Researcher: The target is dynactin subunit 5 from Dikarya: MASSQSGYIITDTGNKVSRKAEILGLRNIVLGGKTIIKPNVQIRGDLVRVSASGGGAISVAIGRYCLLDDGCLIKPPAKPYKGQLSYYPIKIGDHVHIGANTTIEAAQIGSNVIIGKNCIIGKFAIIKDCVRIDDNTHIPAGMVIPPLSLVSARRKGGPKPEDETGRYAGVIHGIGEVVEELPEVTQLLIDAETRDFYTAWKPEQ

The starting binder is: DEELLKDLYDFYSSSVINLEKVYKEEKSEELFKDLKYLIRKAFKDLDKNIKDKEAKYYIKSYQKLAEIVFDYYEKKFEKDNN

Structure prediction before any mutation:
């Protein structure tokens, strides 16, 4: 049973979803609990693969203790199939924070992943567990980021991603590169950080 | 402001990396204890002197996270000595 507090809908599993978020295709979206979705987030659960059974399938799965910060876009990646676009599921693990205005078109994001603001995670990218991605980073389509990676935007001025709405006007993206291996304790730290964030979080802060 | 939050994160992140290096490369429990003291003191001083509400949240968070790292490696030192 859902309830409401300060412009947020609160689910039985502790998810806190802003009423200003645009959640499309709700029946195709799974949230793992204790996940916060802030204002102006758009989740395109309406974008599904071509199905021979005619039944809906999960389009976006997001784990527990996640944060979708202001204005994020979660959009299943598309590719052509028999002359039309087919959209494929995004799976996001547990303990994932996605920074403000970031676009996710990944196939998979693991657990214990921190992605900065204004990032573009390209179509069918795979981001493994325990990864940190700096602000203003473009992860090219299909790129695989191994576990325990720190990804930084080292090179600027690469090909601009398509931006029909102008949402990244004035933002200079760099191509993401793995620049360092994260410490072995990273899983413990991100687990603790994300749990503490949820416990302390208040809608007006 | 954002620059302050970045500086706090960079200090926290560097601290974790340096604790790992001391355990793995230096293998010196004495150096580890010295670094632990310096990190604790630094966060205590930051908590005392910085009044920005958002920054204060992260200072307290990083203090807690640093203690997790201290415990993790101190247990590893004990295990290595057995």

All structures and binding effects here are computed predictions, not measurements.

The first trial is V69A+Y72F, in binder helix 3. V69 rests against target L189, while Y72 lies along E184, V185 and L188 and hydrogen-bonds to E184. Which way would binding move?

Modeller: Upward, by prediction, so this becomes the parent sequence. F72 keeps the same neighbours without the hydrogen bond, A69 only grazes V185 and L189, and binder I17 now meets P183. A smaller residue at 69 may let the helices settle closer.

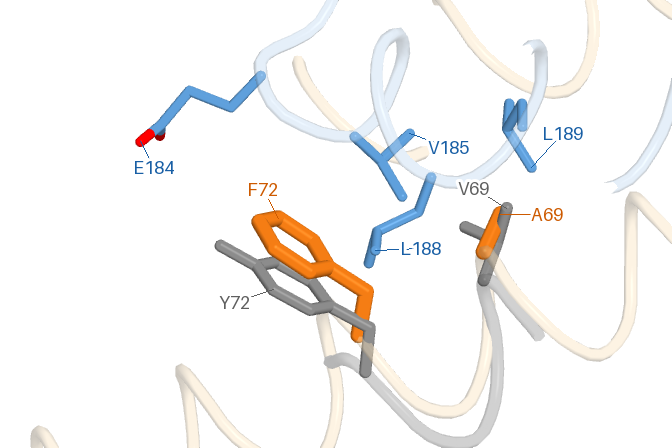
V69A+Y72F beside target E184, V185, L188 and L189, with old side chains gray, new ones orange and target residues blue. The close-ups each come from a single predicted structure, whose polar contacts are dashed; the text counts only contacts that most of the models share.

Researcher: Binder K24, in helix 1, forms a salt bridge with target E184, and L65, in helix 3, contacts L189, A192 and E193. Does K24E+L65Q bind more tightly than the parent sequence?

Modeller: No, it is predicted to bind far less tightly. E24 puts like charges together, and Q65 retains only E193. Both repulsion and lost hydrophobic contact could contribute.

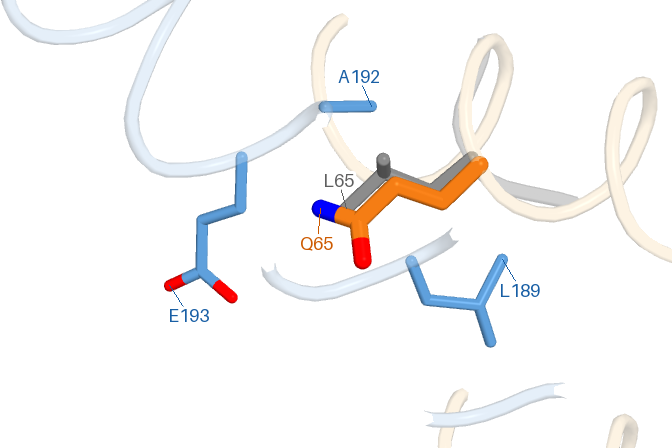
L65Q beside target L189, A192 and E193.

Researcher: In helix 3, Y57 brushes target D196, F197 and A200, and K64 forms a salt bridge with D196. How would you classify Y57A+K64E?

Modeller: Strongly affinity-reducing in the prediction, with no reliable placement of the binder. A glutamate facing D196 would probably repel it, though losing the tyrosine ring may matter too.

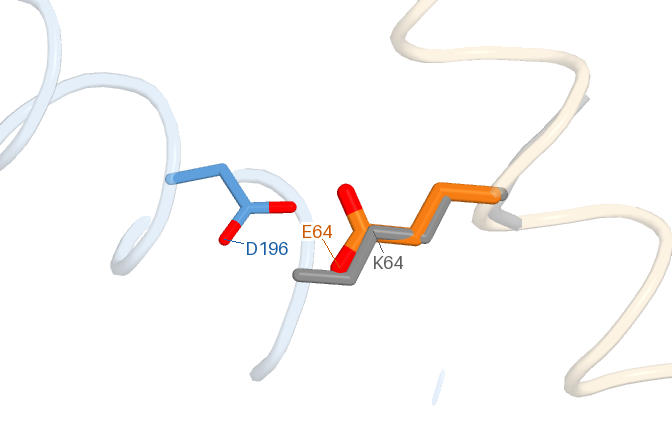
K64E, overlaid on the parent pose, beside target D196.

Researcher: In helix 1, Y12 lightly contacts target L189. E20 lies against P183 and hydrogen-bonds to the backbone of E184, despite their like charges. What do you anticipate from Y12R+E20K?

Modeller: A steep predicted decline, and no trustworthy pose. Lysine might seem suited to E184, but it cannot accept a backbone hydrogen bond, and R12 would bring charge near a leucine. The cause remains uncertain.

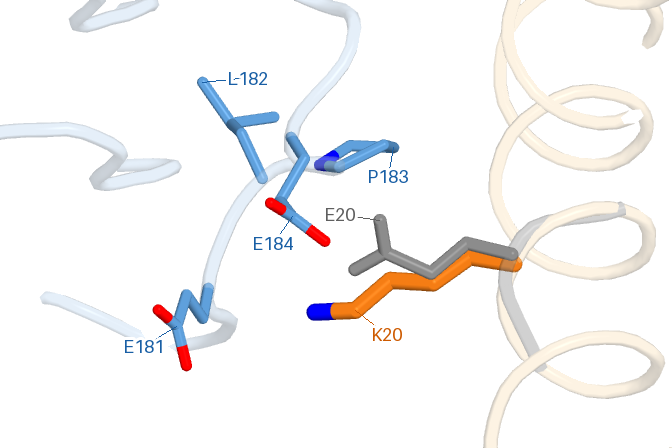
E20K, overlaid on the parent pose, near target E181, L182, P183 and E184.

Researcher: Y9, in helix 1, leans on target R132 and hydrogen-bonds to it, while K64 pairs with D196. What's the verdict on Y9F+K64R?

Modeller: No real change is predicted, so the parent sequence stays. F9 still lies against R132 and R64 keeps the salt bridge, suggesting that the ring and the positive charge matter more than the hydroxyl.

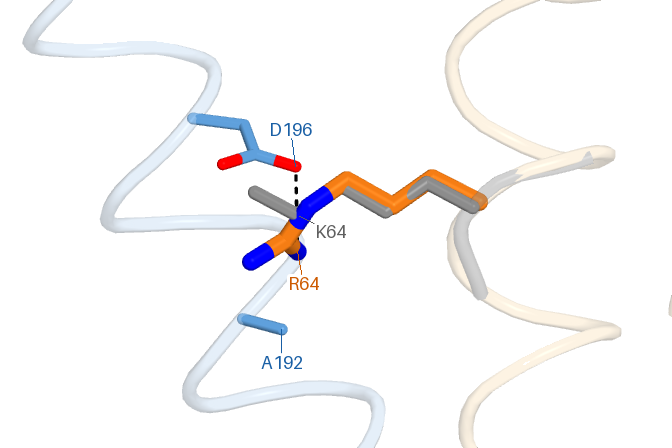
K64R near target A192 and D196.

Researcher: Binder V16 sits against target P183 and L189, and Y9 against R132. Does Y9N+V16N make a weaker binder?

Modeller: Yes, a much weaker one by prediction, without a dependable pose. Asparagine removes the ring at 9 and puts a polar amide against a nonpolar patch at 16; either could be costly.

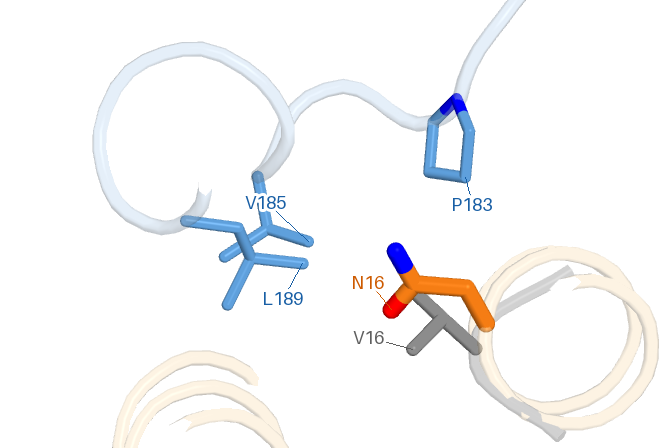
V16N, overlaid on the parent pose, near target P183, V185 and L189.

Researcher: V16 and E20 both touch target P183, with E20 also bonding to the E184 backbone. Where would V16G+E20I move binding?

Modeller: Sharply downward in the model, which cannot place the binder with confidence. Glycine removes a hydrophobic side chain and tends to loosen helices, while isoleucine gives up the polar group at 20.

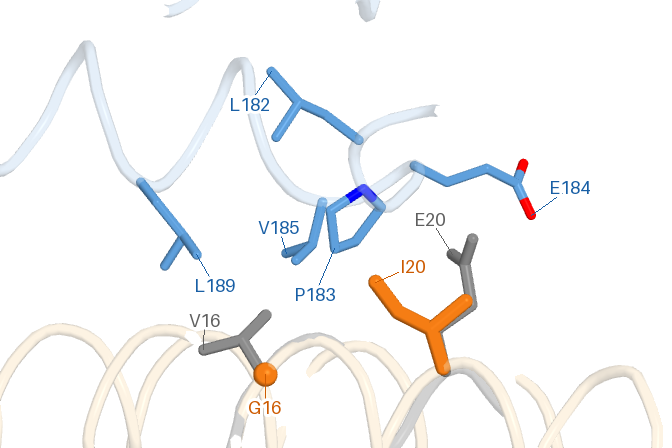
V16G+E20I, overlaid on the parent pose, near target L182, P183, E184, V185 and L189.

Researcher: E20 sits by target P183 and E184, and I68, in helix 3, contacts L189. Is E20R+I68F a tighter binder?

Modeller: No, the prediction is far weaker, and the pose is uncertain. Both side chains grow and may crowd the interface. Like lysine, arginine at 20 brings no evident benefit from the acidic neighbourhood, although neither was changed alone.

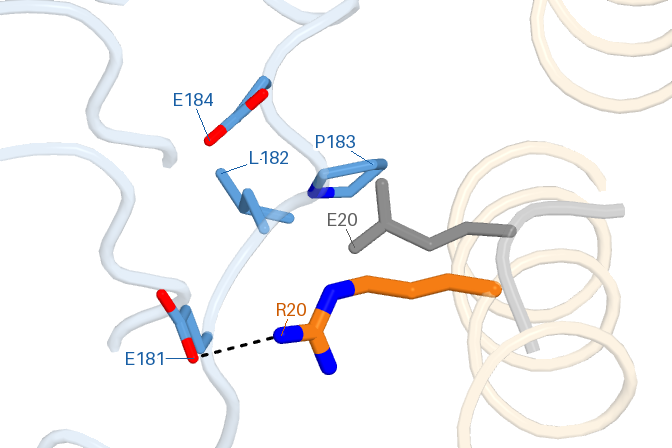
E20R near target E181, L182, P183 and E184.

Researcher: Binder F72 covers target E184, V185 and L188, while N81, near the end of helix 3, has no lasting target contact. How does F72Y+N81K classify?

Modeller: Neutral, by prediction, and it is not kept. Y72 contacts V185 and L188 without regaining its hydrogen bond, and K81 stays unengaged. Either ring seems acceptable, which hints that V69A drove the first trial's gain.

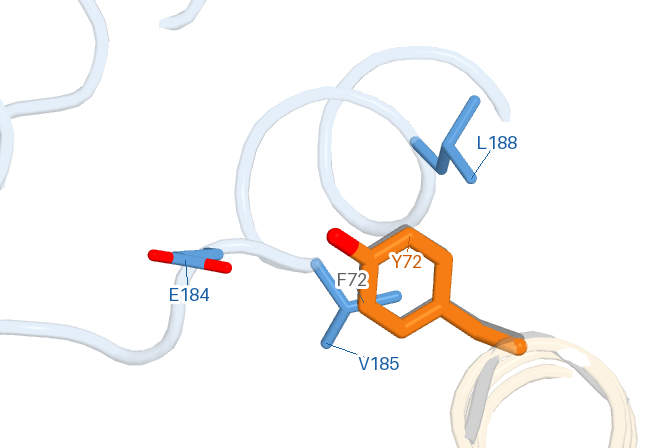
F72Y beside target E184, V185 and L188.

Researcher: L65 spans target L189, A192 and E193, and A69 just reaches V185 and L189. What would you expect from L65V+A69V?

Modeller: A large computed decline, with no convincing pose. Valine at 69 was accommodated in the starting design, so suspicion also falls on V65, which may be too short to replace leucine. Their effects aren't separated.

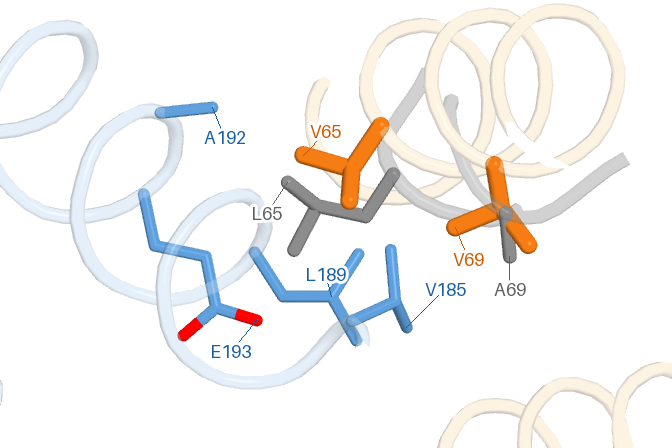
L65V+A69V near target V185, L189, A192 and E193.

Researcher: In helix 1, I17 and E20 both contact target P183, and E20 bonds to the E184 backbone. What's the verdict on I17F+E20D?

Modeller: Favorable: stronger predicted binding, making this the new parent sequence. F17 reaches E180 and L182 as well as P183. D20 stays against P183 but loses both the hydrogen bond and the close approach to E184's charge. Broader packing and reduced repulsion are both plausible reasons, and that hydrogen bond appears dispensable.

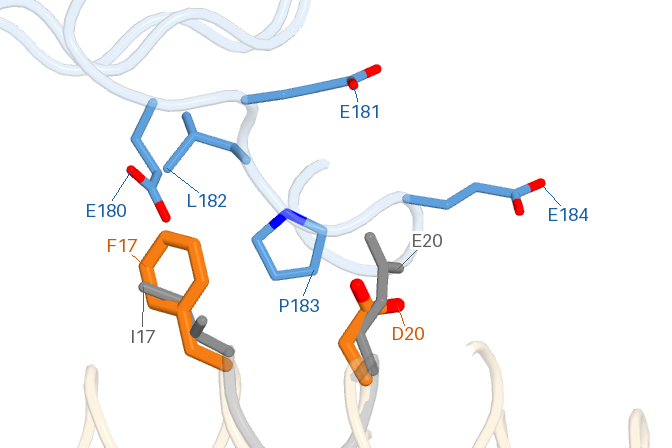
I17F+E20D beside target E180, E181, L182, P183 and E184.

Researcher: Binder I68 rests on target L189, and A69 skims V185 and L189. Would I68F+A69E weaken binding?

Modeller: Yes, greatly, according to the prediction, and no reliable pose emerges. E69 would push a charge into a hydrophobic patch. F68 has now appeared in two poor variants, so it may be too bulky, though each carried another substitution.

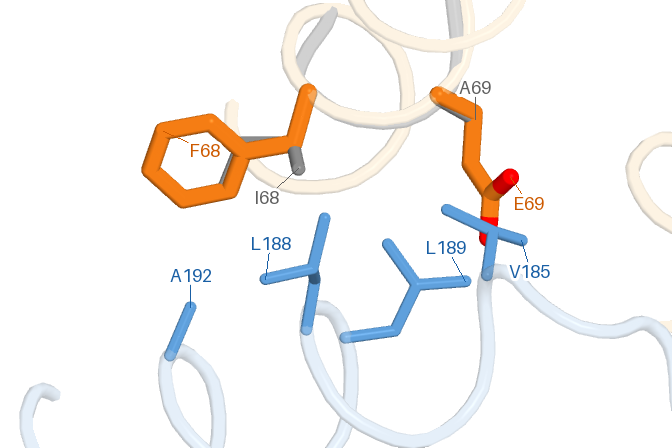
I68F+A69E, overlaid on the parent pose, near target V185, L188, L189 and A192.

Researcher: Y9 has its ring and hydroxyl against target R132, and A69 sits lightly by V185 and L189. Which way does Y9R+A69N shift binding?

Modeller: Far downward, as modelled. R9 makes only glancing contact with R132 and E193, while N69 presses against V185 and L189. That extra contact probably buries a polar group unfavorably, and the two arginines may repel.

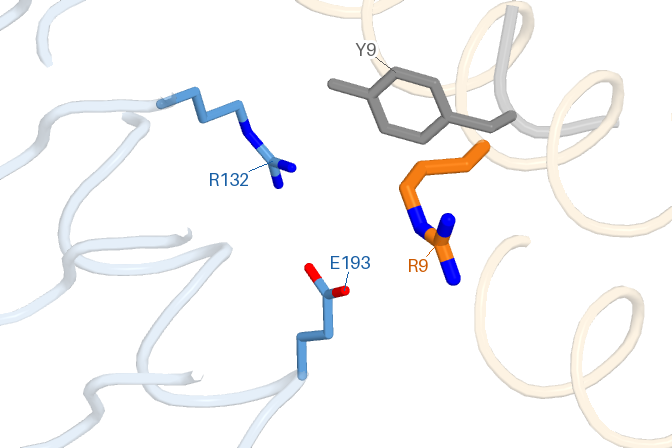
Y9R near target R132 and E193.

Researcher: I68 contacts target L189, and F72 contacts E184, V185 and L188. Does I68L+F72Y bind more tightly?

Modeller: No, about as tightly in the prediction, so the parent sequence is unchanged. L68 lightly touches L188, L189 and A192, Y72 keeps V185 and L188, and binder K76 loses its salt bridge to E184. Similar size and character probably explain the tolerance.

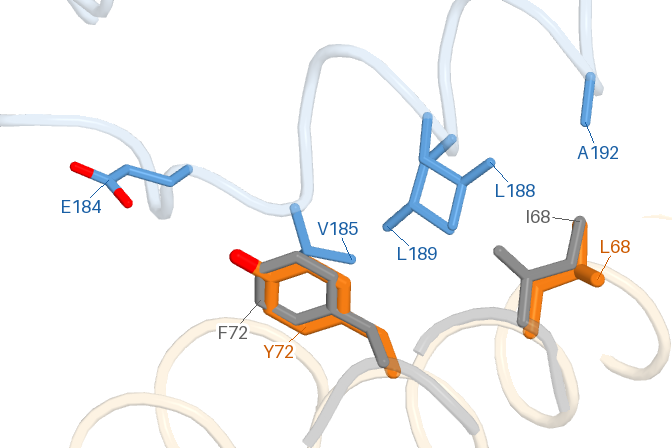
I68L+F72Y near target E184, V185, L188, L189 and A192.

Researcher: Y9 engages target R132, and K76, in helix 3, pairs with E184. How would you classify Y9E+K76E?

Modeller: Predicted to be strongly affinity-reducing, with the pose unresolved. Glutamate could in principle pair with R132, but it lacks the ring, and E76 would face another acid. Since K76's bridge was just lost without evident cost, repulsion or the missing ring seems the likelier cause.

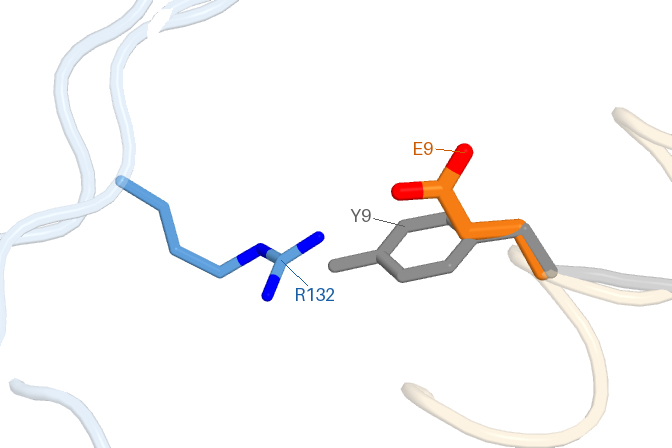
Y9E, overlaid on the parent pose, beside target R132.

Researcher: Y9 lies against target R132, and K64 forms its salt bridge with D196. What do you anticipate from Y9F+K64S?

Modeller: A large predicted decline. F9 keeps its contact with R132, but S64 makes no consistent contact. Binder D20 gains a hydrogen bond to the E184 backbone while moving near its charge. Because Y9F was tolerated alongside K64R in the earlier parent sequence, losing the salt bridge to D196 is the likely cause.

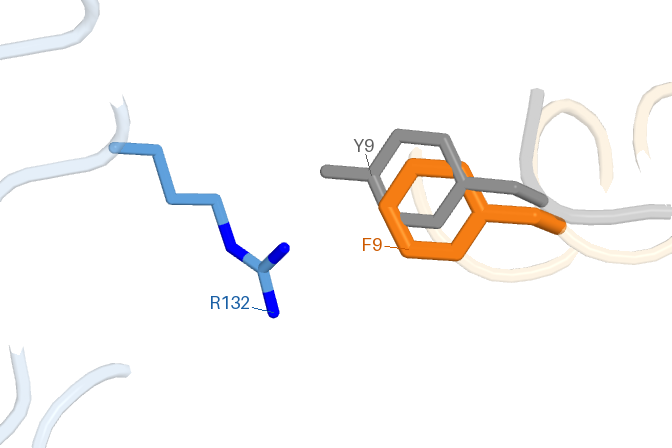
Y9F beside target R132.

Researcher: Which design is best overall, and what does this target want?

Modeller: The best carries I17F+E20D+V69A+Y72F, with a confidently modelled interface and far better predicted binding than the start. Its sequence is: DEELLKDLYDFYSSSVFNLDKVYKEEKSEELFKDLKYLIRKAFKDLDKNIKDKEAKYYIKSYQKLAEIAFDFYEKKFEKDNN

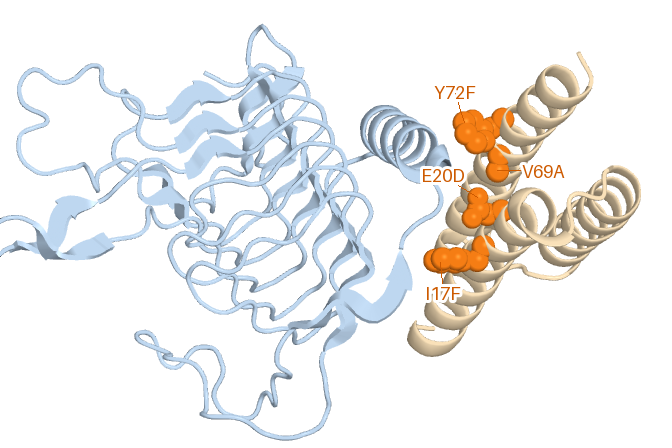
The final complex, with the target pale blue, the binder pale orange and side chains that differ from the start as orange spheres.

The predictions favor a hydrophobic centre over target P183, V185, L188 and L189: valine at binder position 16, leucine at 65, isoleucine or leucine at 68, a small alanine at 69 and an aromatic ring at 72, supported by Y73. Beside the target's E180 to P183 stretch, they favor phenylalanine at 17 together with aspartate at 20.

Around that centre, they favor an aromatic residue at 9 against R132 and lysine or arginine at 64 facing D196. Binder E2 and K76 add salt bridges to K117 and E184, and Y57 contacts A200.

Judging from paired substitutions, they disfavor polar residues at 16, 65 or 69, shrinking 16 or 65, a bulky ring at 68, long basic side chains at 20, and acids at 24, 64 or 76, which face the target's own acids.